# Reading a minibinder interface on an Lcl domain protein

Target, an Lcl C-terminal domain-containing protein from Gammaproteobacteria: MKKLITALALAAASQTAMAAQECSIDIAKSAPNSRYDYSAQGTVTDLKTGLTWMRCPVGMRWNTAQQACSGTADQVTWQSALLTAQQIRDESGNHALHNFAQKKQWRLPNIKELVALTEHACFGPAMNGTAFASGYTVETGDLKGYIWSNTPSGDGQGIMTFDSVNGEVYNYSHSAQNSTFSMLLVTDEQ

Starting minibinder, 63 residues: KKRIIFESDDDDPMLYLLDFGDKYPIKKPFRIKREDGKVEVFDEDDNLLATGTGKRHDIEVNF

Here is the predicted structure of the unmutated complex.
Amino acid sequence: MKKLITALALAAASQTAMAAQECSIDIAKSAPNSRYDYSAQGTVTDLKTGLTWMRCPVGMRWNTAQQACSGTADQVTWQSALLTAQQIRDESGNHALHNFAQKKQWRLPNIKELVALTEHACFGPAMNGTAFASGYTVETGDLKGYIWSNTPSGDGQGIMTFDSVNGEVYNYSHSAQNSTFSMLLVTDEQ
Amino acid sequence: KKRIIFESDDDDPMLYLLDFGDKYPIKKPFRIKREDGKVEVFDEDDNLLATGTGKRHDIEVNF
Repeated sequence: MKKLITALALAAASQTAMAAQECSIDIAKSAPNSRYDYSAQGTVTDLKTGLTWMRCPVGMRWNTAQQACSGTADQVTWQSALLTAQQIRDESGNHALHNFAQKKQWRLPNIKELVALTEHACFGPAMNGTAFASGYTVETGDLKGYIWSNTPSGDGQGIMTFDSVNGEVYNYSHSAQNSTFSMLLVTDEQ
Repeated sequence: KKRIIFESDDDDPMLYLLDFGDKYPIKKPFRIKREDGKVEVFDEDDNLLATGTGKRHDIEVNF
């Protein structure tokens, strides 16, 4: 009897390495754990800004028992992102995130609000790894960590995006490229 | 090269460069990257358009 092919199983096992957040011990944290006030319902309030964020990008689901996000983040066009945020706020609609954590006024952040989330000591993501742990580093492509803002570029031809992996800004043409990125929602609502 | 001092309450060079861009918009696609305690603005061809440095909010522009 010939032993035939366990090579397929070995090839599948080689894909388990996941990138983890990397932080410098020499740089003071700009977004430490103490900056965030956590809810059990899948939000954090940033005590520096007073803003409340969903911990999961849209498309993932908050799992209260696990205190983590499950599923996969949606990758959407900017027009679809704005429509989705509107549908979430719509009192006559039935979006699953309507009234999430008993808040009604979920919106796309502006680019400055996203940049304010930056943890300067870290990358992969360049955000607090506890507050946003399960939502923002899991996809290893450069563009999968990009987050839509509601801020047009100064030329009116692009939309500012936040690279959550590196804590950087890129303006993207929403009409020329049909680019798709993730949504992270924020509210001023207390 | 021009050097513009832009007053801002923000310590992050990224934030005050964004405030600067509100007053003096860059008219083409760009990236704002972090480099060694400063931020740098590149166009789509990787030409350096501007640099924001330090706590003094100095901005050097190349356009």

The target's site spans helical residues I111, K112 and V115, a strand running from G167 to N171, and loop residues including T118, H120, G154, D155 and M160. The binder brings its first helix to the helical patch and pairs its second strand with the target's strand.

Every structure and binding effect here is computed, not measured. Edits are always to the binder, and each candidate is compared with the reference, the best design so far.

## 1. F30Y

Binder F30 packs against target M160 and N171 and shares a backbone hydrogen bond with N171. Does F30Y match, exceed or fall short of the reference's binding?

Prediction: It falls far short, and the edit is dropped. No reliable pose emerges to show why one added hydroxyl costs so much.

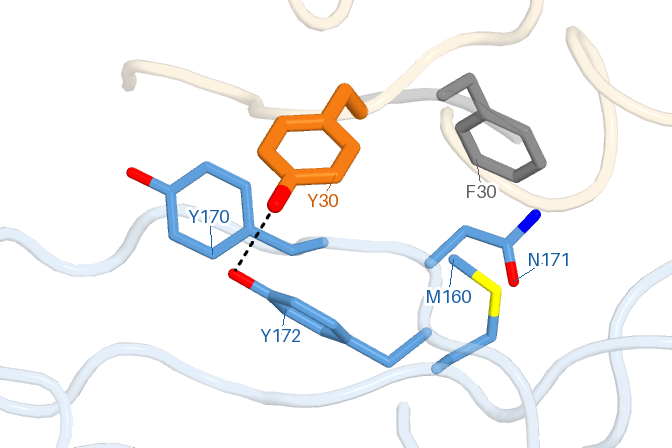
F30Y near target M160, Y170, N171 and Y172, with the old side chain gray, the new one orange and target residues blue. Each close-up shows one of several predicted models, with close polar atoms joined by dashes; some don't hold up in repeat predictions, and the text doesn't count them.

## 2. K28R

Loop residue K28 only grazes target D155 and N171. Does the K28R variant hold the target more tightly?

Prediction: Seemingly not; its grip loosens, and K28 stays. The charge is conserved, but the pose is too uncertain to suggest a cause.

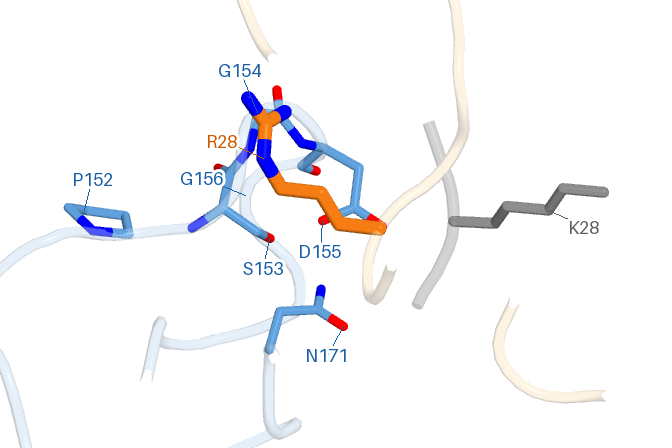
K28R laid onto the reference's pose, beside target G154, D155 and N171.

## 3. G21L

G21, in the first helix, has no lasting target contact. Does G21L weaken binding?

Prediction: No, it strengthens it greatly, and this candidate becomes the reference. L21 has no lasting contact either. Leucine favors helices far more than glycine does, so it may steady the helix that faces the target.

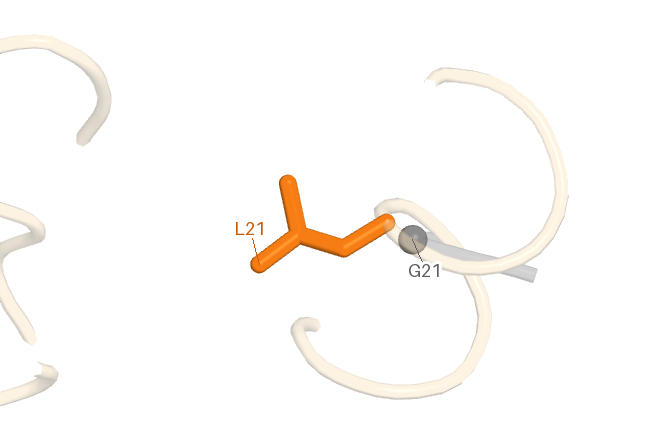
G21L, with no target residue close enough to draw.

## 4. M14Y

Helix residue M14 rests against target V115, E168 and V169. Does M14Y bind better, worse or about as well?

Prediction: Worse, so M14 stays. Y14 keeps V115 and V169, reaches T118, H120 and G167, and hydrogen-bonds to the backbone of G167 and V169. However, binder L18 leaves target I111, and binder R34 trades its bonds to G167 and E168 for contacts with T118 and H120. The bulky ring may gain contacts at its neighbors' expense.

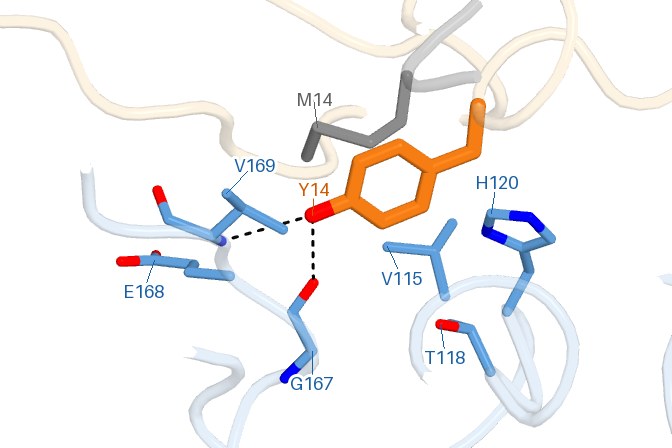
M14Y among target V115, T118, H120 and G167 to V169.

## 5. D10E+L17M+F30Y

D10 and L17 have no stable target contacts, while F30 lies against target M160 and N171. Does D10E+L17M+F30Y tighten the hold?

Prediction: Seemingly yes, by a wide margin, and all three edits enter the reference. E10 forms a salt bridge with target K112, plausibly through glutamate's longer reach. M17 makes no lasting contact, and Y30 keeps phenylalanine's partners. Binder R31 gains a salt bridge to target E168, while R34 shifts from G167 and E168 to H120.

No single edit can take the credit. F30Y fares badly alone in the starting design, so its effect may depend on the surrounding sequence.

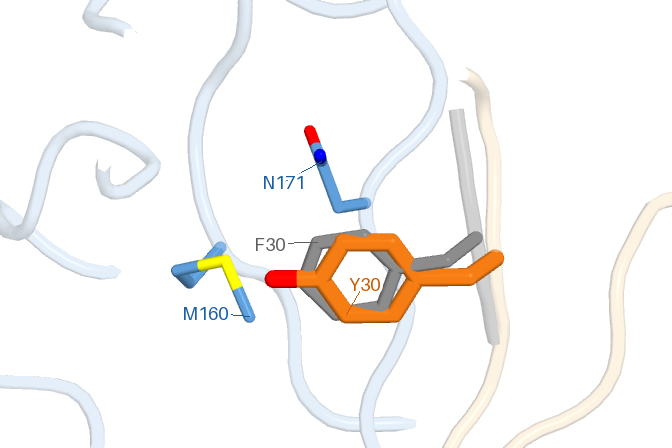
F30Y beside target M160 and N171.

## 6. E10N+I32A+R34K

E10 pairs with target K112, I32 packs on V169 and bonds to its backbone, and R34 engages H120. Does E10N+I32A+R34K weaken binding?

Prediction: Yes, severely, and none is kept. K34 preserves the H120 contacts, but neutral N10 loses the salt bridge, and small A32 retains only the backbone bond. Binder P25 also leaves target G154 and D155. Any of these losses could contribute.

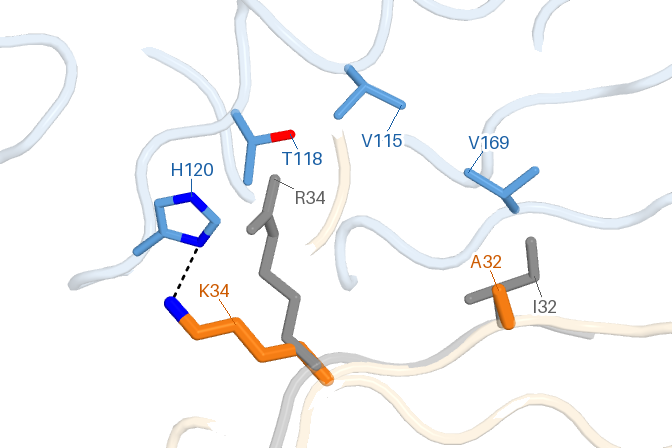
R34K and I32A near target V115, T118, H120 and V169.

## 7. E40L

E40, on the third strand, makes no steady contact with the target. How does E40L compare with the reference?

Prediction: It binds about as well, and the reference stands. L40 also stays clear of the target, which probably explains why losing the charge matters little.

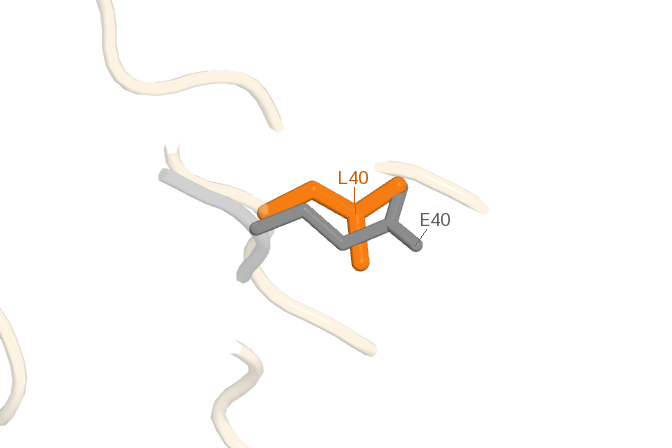
E40L, with no target residue within drawing range.

## 8. K23L

K23 sits in the first helix without a lasting target contact. Does the K23L variant grip more firmly?

Prediction: Seemingly not; its grip slackens, so K23 remains. L23 forms no steady contact either, leaving the drop unexplained by the interface.

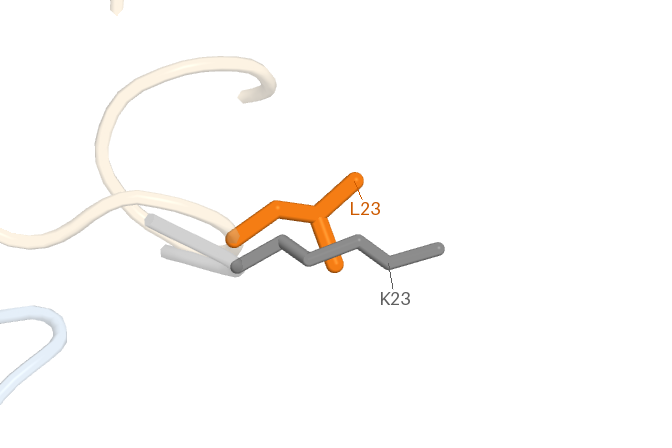
K23L, with no target residue near enough to show.

## 9. K1G

K1, at the binder's N-terminus, has no regular partner on the target. Does K1G weaken binding?

Prediction: No, binding looks essentially unaffected, and the reference keeps K1. G1 has no partner either, as fits a chain end outside the interface.

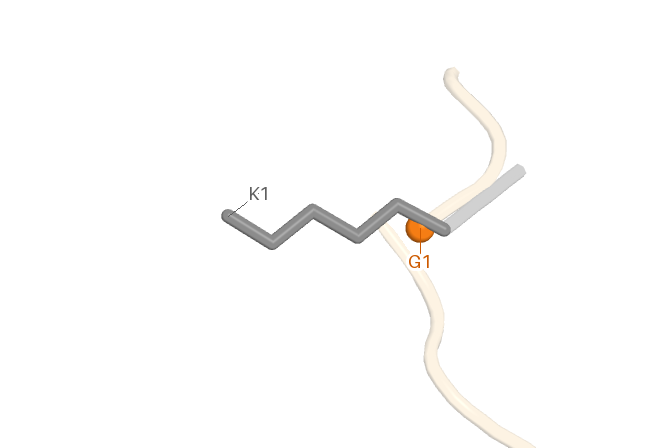
K1G, with no target residue close enough to appear.

## 10. L21Y

In the current reference, L21 just brushes target G154. Does L21Y preserve, improve or reduce binding?

Prediction: It reduces it sharply, so L21 stays. Y21 finds no lasting contact, and binder P25 loses target D155. With both glycine and tyrosine faring much worse, this position may need a helix-favoring side chain of moderate bulk.

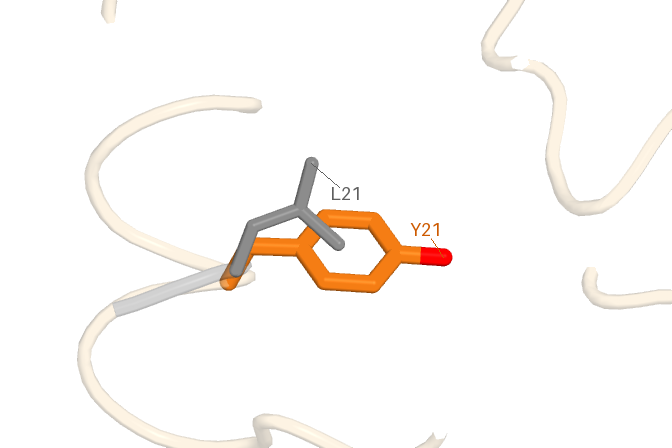
L21Y, with no target residue in drawing range.

## 11. D19Q

Helix residue D19 forms a salt bridge with target K112. Does the D19Q variant hold on more tightly?

Prediction: Seemingly not; its grip loosens greatly, and D19 is retained. Neutral Q19 only skims K112. Since this edit stands alone, it is good evidence that the lysine favors a negative partner here.

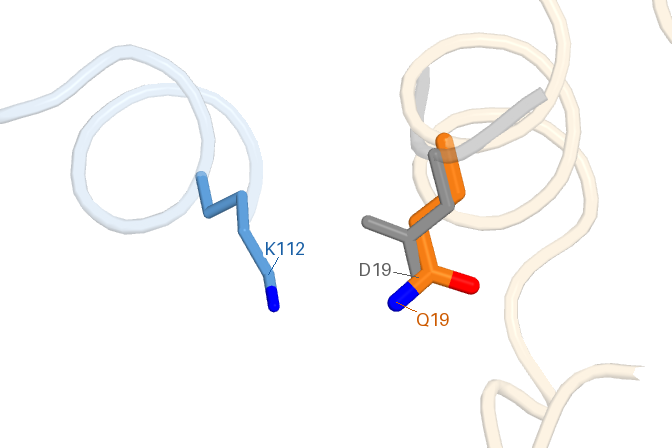
D19Q next to target K112.

## 12. M14Q+K27M+Y30M

M14 packs against target V115 and V169, K27 grazes D155, and Y30 lies on M160 and N171. Does M14Q+K27M+Y30M weaken binding?

Prediction: Yes, heavily, and all three are discarded. The pose shifts. Q14 keeps V115 and bonds to the G167 backbone but loses V169, M27 has no steady contact, and M30 keeps N171 but loses M160. Thinner hydrophobic packing is a plausible cause, though the edits cannot be separated.

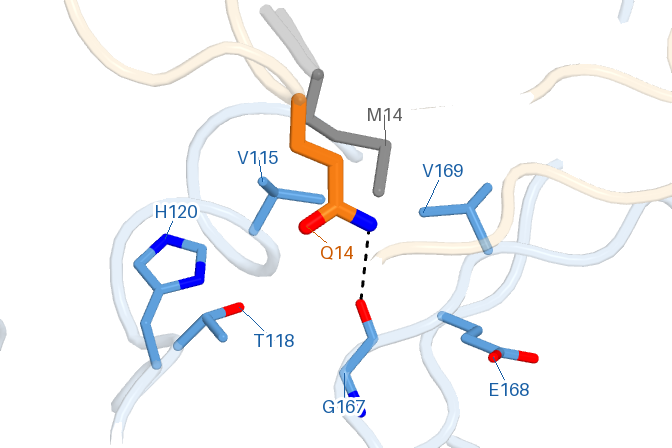
M14Q among target V115, T118, H120 and G167 to V169.

## 13. E10Q+L18I+Y30H

E10 pairs with target K112, helix residue L18 packs on I111, and Y30 covers M160 and N171. Where does E10Q+L18I+Y30H stand against the reference?

Prediction: Far below it, so none carries forward. Q10 hardly reaches K112, while I18 keeps I111 and adds M160. H30 stays hydrogen-bonded to N171 but now packs on Y170 and Y172. The new contacts apparently fail to offset the lost salt bridge, the ring's move, or both.

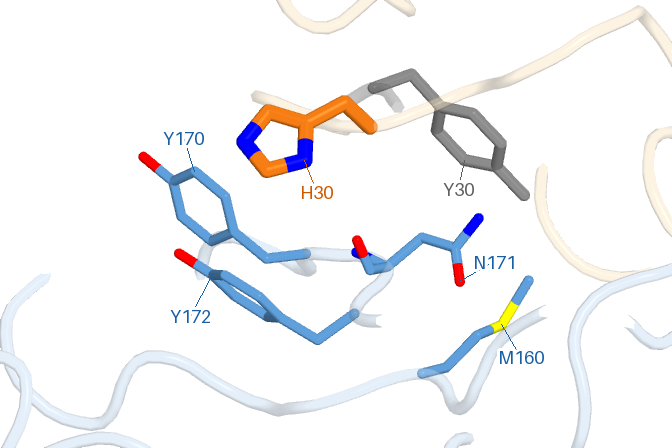
Y30H beside target M160, Y170, N171 and Y172.

## 14. R31K

Strand residue R31 forms a salt bridge with target E168 and leans on Y170. Does R31K make the hold tighter?

Prediction: Seemingly not; the hold weakens, and R31 stays. K31 still packs on Y170 but loses the bridge. Arginine's longer reach and broad charged tip probably let it serve both partners.

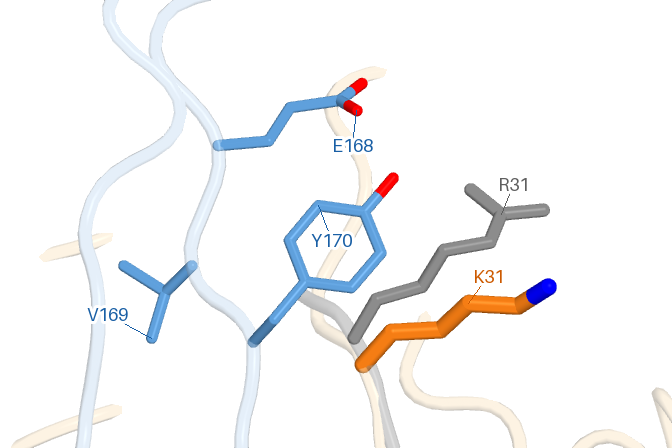
R31K alongside target E168, V169 and Y170.

## 15. P25R

Loop residue P25 nestles against target G154 and D155. Does P25R weaken binding?

Prediction: Yes, substantially, and the edit is dropped. R25 makes no lasting contact, even with acidic D155. The pose shifts, breaking the bridge from binder R31 to target E168 and the hydrogen bond from R34 to H120. Compact, rigid proline may help seat the whole binder.

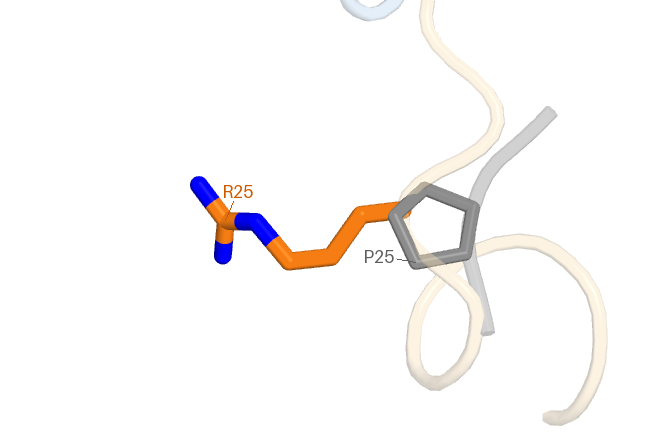
P25R, with the earlier binder laid onto the new pose and no target residue close enough to draw.

## 16. E10Y+L18K+Y30D

E10 bridges to target K112, L18 touches I111, and Y30 rests on M160 and N171. Does E10Y+L18K+Y30D equal, surpass or trail the reference?

Prediction: It trails far behind and is set aside. With no trustworthy pose, the cause is uncertain. Removing an acid from K112 and placing charges beside hydrophobic I111 and M160 could each do harm.

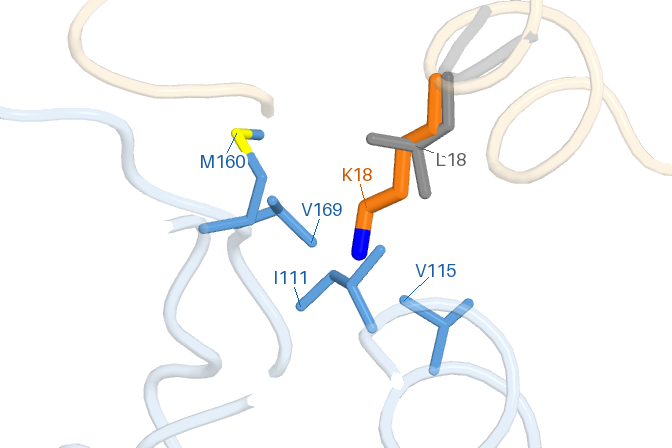
L18K laid onto the reference's pose, near target I111, V115, M160 and V169.

## What the target favors

The best design is candidate 5, carrying D10E+L17M+G21L+F30Y: KKRIIFESDEDDPMLYMLDFLDKYPIKKPYRIKREDGKVEVFDEDDNLLATGTGKRHDIEVNF

Its predicted binding is far better than the starting design's, and its interface is modelled with confidence.

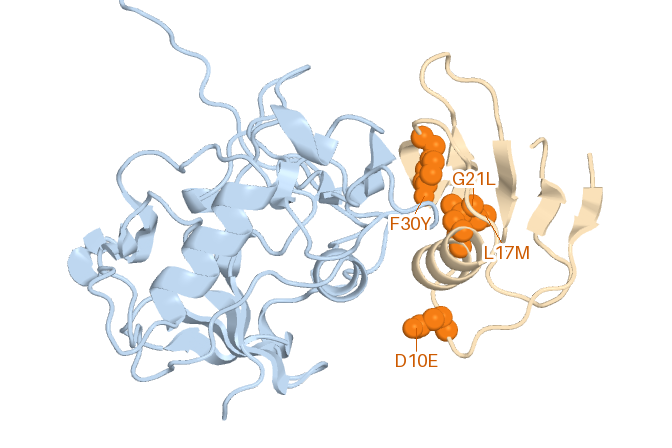
The whole final complex, with the target pale blue, the binder pale orange and side chains changed from the start as orange spheres.

The predictions favor acidic partners for target K112: aspartate at binder position 19 and, on less direct evidence, glutamate at 10. Hydrophobic binder residues M14, L15 and L18 cover the patch formed by target I111, V115 and V169.

Along the target's strand, the models favor backbone pairing at binder positions 30 and 32, with an aromatic ring at 30 against M160 and a sizeable nonpolar side chain at 32 against V169, though both preferences rest largely on combined edits. Position 31 prefers arginine for target E168 and Y170, while binder R34 meets target H120. Proline at 25 suits the target's G154–D155 loop, and leucine at 21 helps with almost no contact.

The predictions argue against neutralizing the acids facing K112, putting tyrosine at 14 or 21, and replacing P25 with arginine. Even K28R and K23L, which make or break no clear contact, lower predicted binding, whereas the edits at positions 1 and 40 make little difference.